# Reading a minibinder interface on a Halocatena DsbA family protein

The starting design is a helical minibinder of 66 residues, modelled against a DsbA family protein from Halocatena. All structures and outcomes here come from computation, not measurement.

Target sequence: MSGSDHPSQGPTARRLSRRALLTLSVGAVGSLAGCTVPFLGGPEPPDCTGDQITELPAPASGPEEAPVTVAIYTDFDCPHCRDFFTETYPTVRDRIPTNKARFVHHDFPIPVSEWSYPVANAARAVQNARSEAAFWDFSERAYRHESEYSTAVLEELARKTKTDPEIVRRASEQLPYCQLLKQEREHGRDRGVEGTPTVFVNDQKLEAPSADELTAAITDP

Starting binder: MKKNYSKIEPAFLAALQLFYKYRKEPSEELKKEIRKLLKEMSDEQREYFLEYVKKRNPEFYEKLIQ

The two are predicted to dock like this:
Amino acid sequence: MSGSDHPSQGPTARRLSRRALLTLSVGAVGSLAGCTVPFLGGPEPPDCTGDQITELPAPASGPEEAPVTVAIYTDFDCPHCRDFFTETYPTVRDRIPTNKARFVHHDFPIPVSEWSYPVANAARAVQNARSEAAFWDFSERAYRHESEYSTAVLEELARKTKTDPEIVRRASEQLPYCQLLKQEREHGRDRGVEGTPTVFVNDQKLEAPSADELTAAITDP
Amino acid sequence: MKKNYSKIEPAFLAALQLFYKYRKEPSEELKKEIRKLLKEMSDEQREYFLEYVKKRNPEFYEKLIQ
């Protein structure tokens, strides 16, 4: 029995044809876009070149045994992500019991800009060189610089967080976490993330939640 | 400032990306494209985008609303 239509080929004959995927990517703007429409003015994700660090856990803040996990998918140059990390996140942390939630930062570089990948790489370099706590300190400061990133800004943030500025500068230029960030982005897409910030309280998806919405979800999951 | 954000819209993201390109290399074509995208946004996200631009580039803001 050597039929040309053997079963492993038929149902999974690579899902849809590659022409269908290409057609959807190229010709069907409205039907492919979902929440994100690629316009000619936006940057593309960088090519990942050179040596890559592909195994580094998503950095977390809060007790490992907290009953609620809050996963935040975010782009460092998204203005709603700036609002989240500079206003919503601190407000929610002040409202909830100290041991209630563990917050996990997941990179989701759309990218909003050419800085989405460099800043995320810099923050991951801080994590790898120092700690998760250093990552969170660096990142909360970095979000205040949305739309204003430069190598000089990243070096100053490194100094404020007691990290060698050269580590941060090289990471922002050489992108050694590029592949890791693409993997995180793909994981977010597979989980249904369509824009930033997207927040999961355990498995409940919230898109750009307010402090009230996020607090309610954490306290009554 | 309002603490309750709307769902992220594709027109908002596209306009934001074009605004960043405009900041590097201003052009009339980019302004016209951003104006088209403003029409596609919800009222809430249009207001947010215009305030965002006003704070960061007041000169371009004035050109957008003319």

The binder's opening loop lays Ile8 against the target's Gly195 and Thr196. Its first helix runs past the target's His80, Pro79 and Val112 toward Glu146 and Ser147, while its third helix presents Tyr48, Tyr52 and Arg56 to the surface around Pro79, Asp83 and Glu146. Each step makes one replacement in the parent, meaning the best design so far.

## 1. What does Y5H do in the opening loop?

The binder's Tyr5 only grazes the target's Asp83, Glu207 and Ala208. Histidine is predicted to be neutral, so the parent stays. The pose shifts, and His5 touches and hydrogen bonds to the target's Glu213, apparently trading one marginal contact for another.

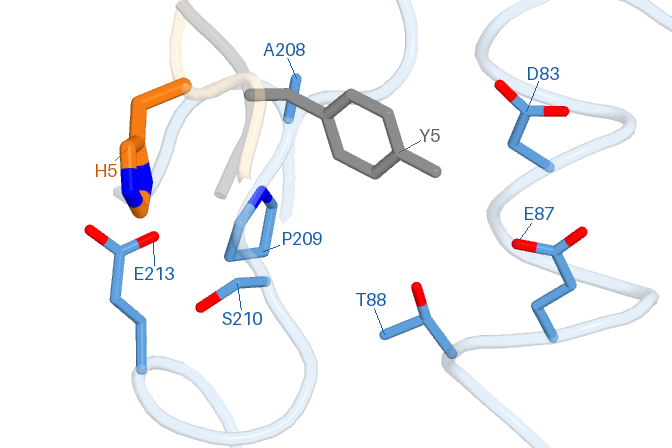
Y5H near the target's Asp83, Ala208 and Glu213, with the old side chain gray, the new one orange and target residues blue. Throughout, dashed lines are the polar contacts of just the one model drawn; the text goes by what most predictions agree on, which may be fewer bonds.

## 2. How does Y52R fare in the third helix?

The binder's Tyr52 rests on the target's Pro79 and Glu146 and hydrogen bonds to the latter. The arginine variant is a far poorer predicted binder and is dropped. No reliable pose emerges, but aromatic rings stack well on proline, and a flexible, charged chain may be a weak substitute.

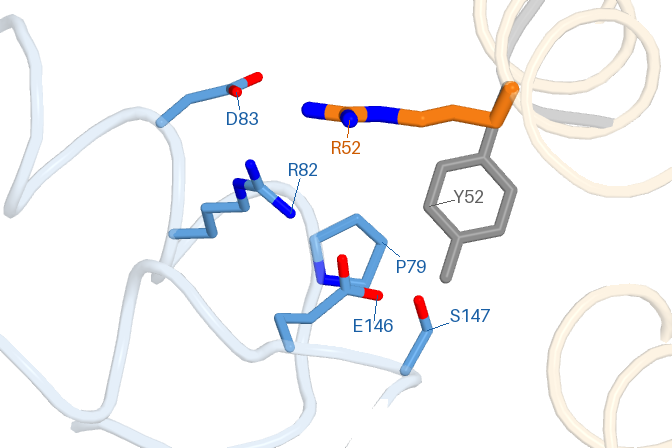
Y52R laid onto the parent's pose, near the target's Pro79, Arg82 and Glu146.

## 3. What happens with L16K?

In the first helix, the binder's Leu16 sits against the target's Pro79 and Val112. Lysine is expected to hurt greatly and is not kept. The model cannot place this variant with confidence; burying a charge between two nonpolar residues is a plausible cause.

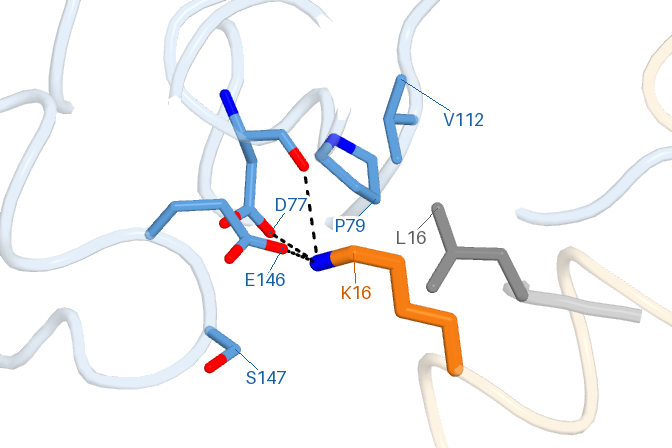
L16K beside the target's Asp77, Pro79 and Val112.

## 4. What does R56F change?

The binder's Arg56, in the third helix, forms a salt bridge with the target's Glu146 and a hydrogen bond with Ser147, but lies near the like-charged Arg82. Phenylalanine is predicted to be deleterious, and the parent stands. In a shifted pose, Phe56 touches the target's Glu148, and the binder's Arg23 loses its bond to the backbone of target Ser147. Those polar links probably outweigh the repulsion removed.

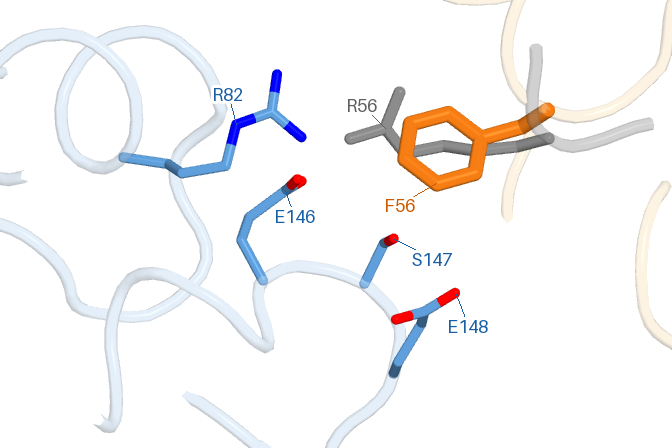
R56F among the target's Arg82, Glu146, Ser147 and Glu148.

## 5. How does Y52L compare with the parent?

Leucine replaces the binder's Tyr52, which contacts the target's Pro79 and Glu146. This variant is a poorer predicted binder and is set aside. Its pose is uncertain, but leucine has neither a flat ring nor a hydroxyl, suggesting that nonpolar bulk alone is insufficient.

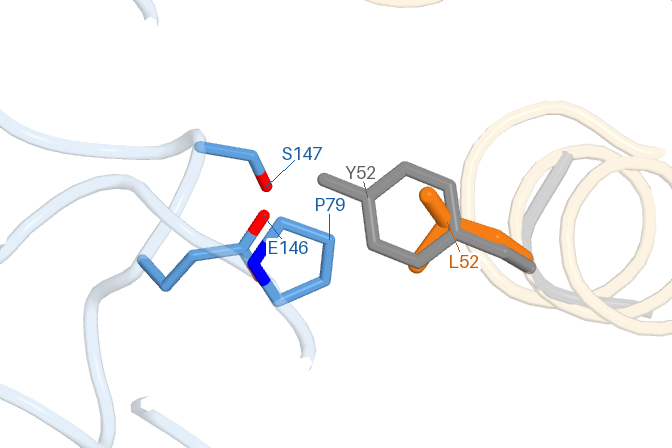
Y52L near the target's Pro79, Glu146 and Ser147.

## 6. What follows from Y20R?

The binder's Tyr20, in the first helix, touches the target's Asp77, Val112, Ser113 and Ser147 and hydrogen bonds to Glu146. The arginine variant is a better predicted binder and becomes the parent.

Arg20 forms salt bridges with the target's Asp77 and Glu146, bonds to the Asp77 backbone and still touches Ser147. A positive charge between two carboxylates likely explains the gain. The pose also shifts: the binder's Ser6 gains a backbone hydrogen bond with target Thr196, while the binder's Leu16 leaves target Val112.

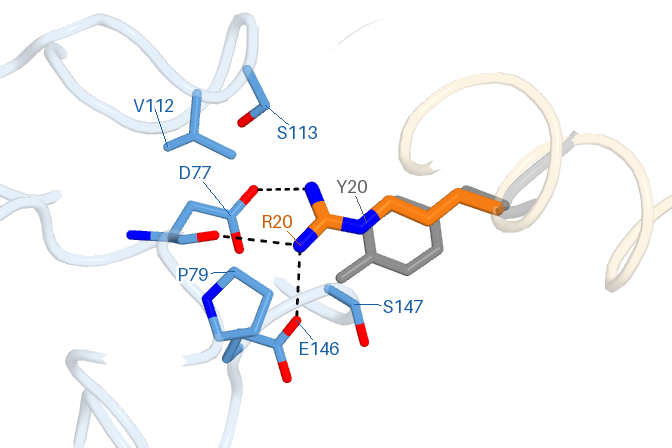
Y20R with the old binder laid onto the new pose, near the target's Asp77, Glu146 and Ser147.

## 7. What is the effect of Y48Q?

The binder's Tyr48, in the third helix, covers the target's Pro79 and His80 and hydrogen bonds to Asp83 and the Pro79 backbone. Glutamine is expected to hurt, so tyrosine stays. Gln48 retains only the His80 contact, probably lacking the reach and broad face to do both jobs.

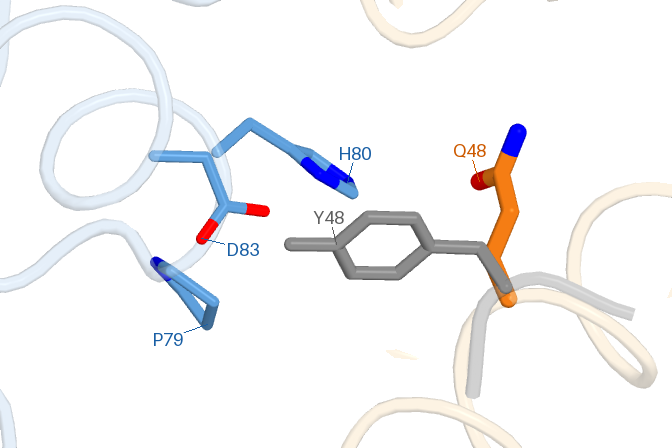
Y48Q beside the target's Pro79, His80 and Asp83.

## 8. How does L13W play out in the first helix?

The binder's Leu13 now lies against the target's Gly41 and Val112. Tryptophan is predicted to be deleterious and is discarded. Trp13 touches the target's Ile110 and Val112, but the pose shifts and the binder's Ser6 lets go of target Thr196. The larger ring may push the binder out of register.

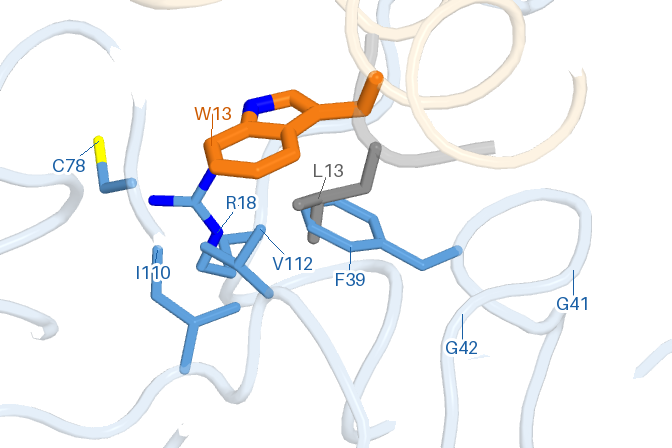
L13W near the target's Gly41, Ile110 and Val112.

## 9. What does Y52H do?

Histidine takes the place of the binder's Tyr52, against the target's Pro79 and Glu146. It makes a much poorer predicted binder, leaving the parent unchanged. In a shifted pose, His52 still meets Pro79 but misses Glu146, suggesting that the smaller ring cannot span both.

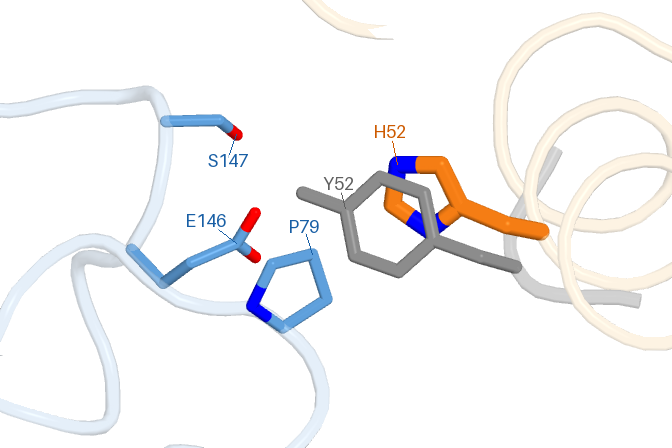
Y52H near the target's Pro79, Glu146 and Ser147.

## 10. What does I8Q do in the opening loop?

In the current parent, the binder's Ile8 leans on the target's Ile110. Glutamine is predicted to be strongly beneficial and is carried forward with Arg20. Gln8 hydrogen bonds to the target's His80 and the Thr196 backbone, and the binder's Leu18 picks up target Val37. An amide can both donate and accept hydrogen bonds, which likely lets it anchor the loop as isoleucine cannot.

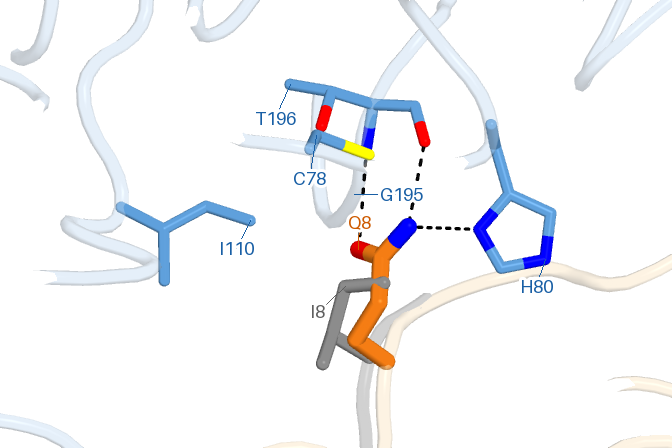
I8Q among the target's His80, Ile110 and Thr196.

## 11. How does Y52R fare in this parent?

The binder's Tyr52 still touches the target's Pro79 and bonds to Glu146. Arginine is expected to hurt severely here too, and is not adopted. Arg52 reaches Pro79 and forms a salt bridge with Glu146, yet the binder's Gln8 loses its bond to target His80. The contacts only partly explain so large a drop; the binder's Arg20 and Arg56 already serve Glu146, so another charge may not repay the lost ring.

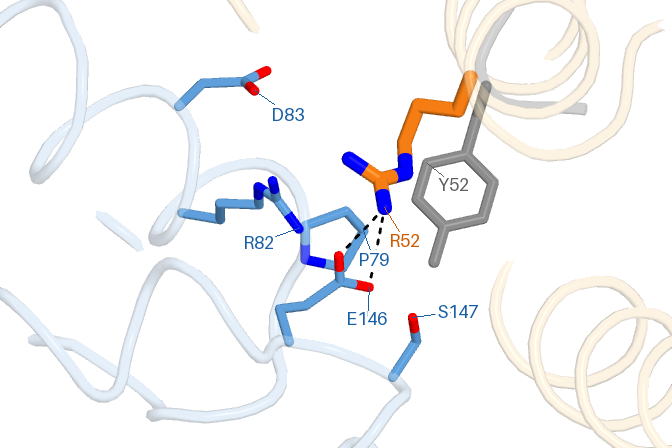
Y52R near the target's Pro79, Arg82 and Glu146.

## 12. What comes of F12L?

The binder's Phe12, in the first helix, presses against the target's His80. With leucine, the design is a far poorer predicted binder, so phenylalanine remains. Leu12 hardly reaches His80, the pose shifts, and the binder's Gln8 loses both hydrogen bonds. The ring probably helps hold the neighboring loop in position.

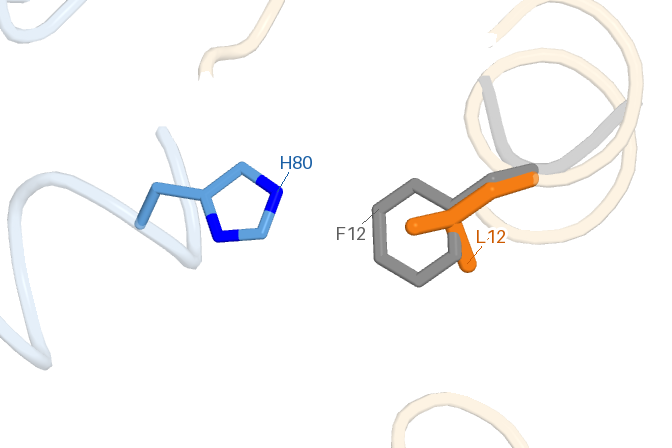
F12L with the old binder laid onto the new pose, beside the target's His80.

## 13. What happens with Q8F?

The binder's Gln8 bonds to the target's His80 and the Thr196 backbone. Phenylalanine is predicted to be highly deleterious and is not retained. Phe8 nestles against the target's Phe108, Ile110, Glu194 and Gly195, but makes neither bond. As with isoleucine, nonpolar contact seems worth less here than well-placed hydrogen bonds.

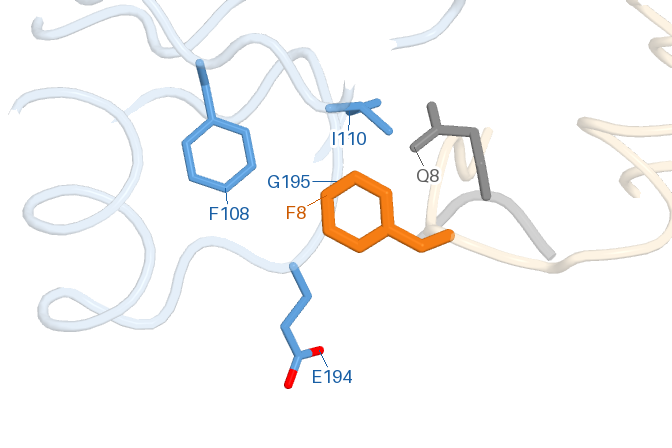
Q8F with the old binder laid onto the new pose, near the target's Phe108, Ile110, Glu194 and Gly195.

## 14. What does E40T do in the second helix?

The binder's Glu40 has no lasting contact with the target. Threonine is predicted to be neutral, and the parent is kept. Thr40 also stays clear of the target, which probably explains the result, although the binder's Leu18 slips off target Val37.

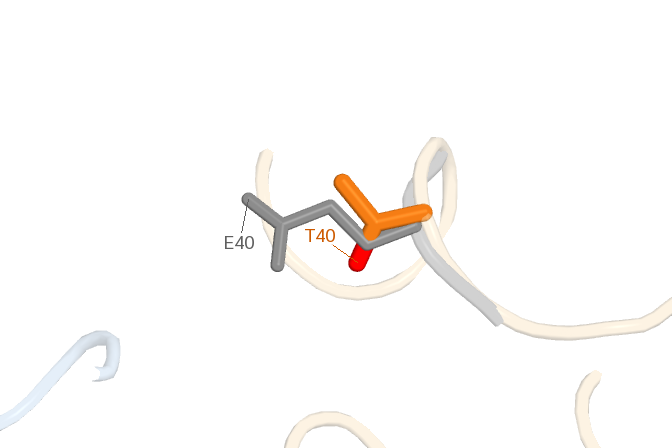
E40T with the old binder laid onto the new pose and no target residue close enough to draw.

## 15. What is the effect of Y52N?

Asparagine replaces the binder's Tyr52, again at the target's Pro79 and Glu146. It is expected to hurt badly and is dropped. Asn52 touches only Pro79, and the binder's Gln8 and Tyr48 lose their bonds to target His80 and the Pro79 backbone, respectively. All the variants here suggest that tyrosine's ring and distant hydroxyl work together.

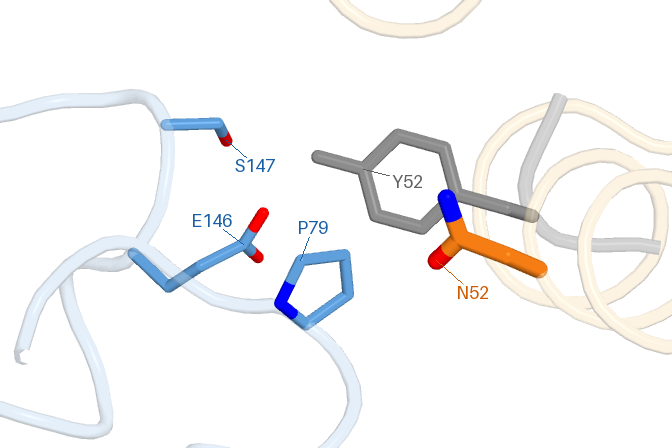
Y52N near the target's Pro79, Glu146 and Ser147.

## The resulting design

The best design carries Y20R and I8Q. It is a far better predicted binder than the start, with a confidently modelled interface.

Final binder: MKKNYSKQEPAFLAALQLFRKYRKEPSEELKKEIRKLLKEMSDEQREYFLEYVKKRNPEFYEKLIQ

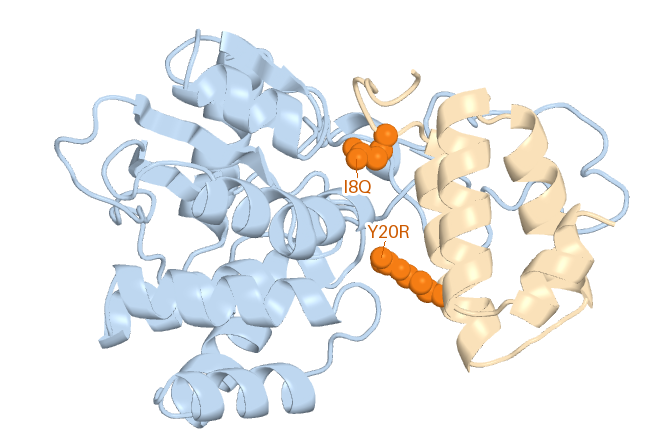
The final complex, with the target pale blue, the binder pale orange and the side chains of I8Q and Y20R as orange spheres.

## What this target wants

The predictions favor a nonpolar and aromatic cover over the target's Pro79 and His80, supplied by the binder's Phe12, Leu16, Tyr48 and Tyr52. Both tyrosines also reach target carboxylates, Asp83 and Glu146 respectively. Beside this core, they favor arginine at binder position 20, between the target's Asp77 and Glu146, and at 56, facing Glu146. In the loop, they favor glutamine at 8, linking the target's His80 to the Thr196 backbone.

They disfavor lysine at binder position 16, tryptophan's bulk at 13, nonpolar residues at 8 and 56, and giving up the rings at 12, 48 and 52. Positions 5 and 40 each tolerate the replacement tried. A new salt bridge or wider contact is no guarantee of better predicted binding when it displaces these interactions.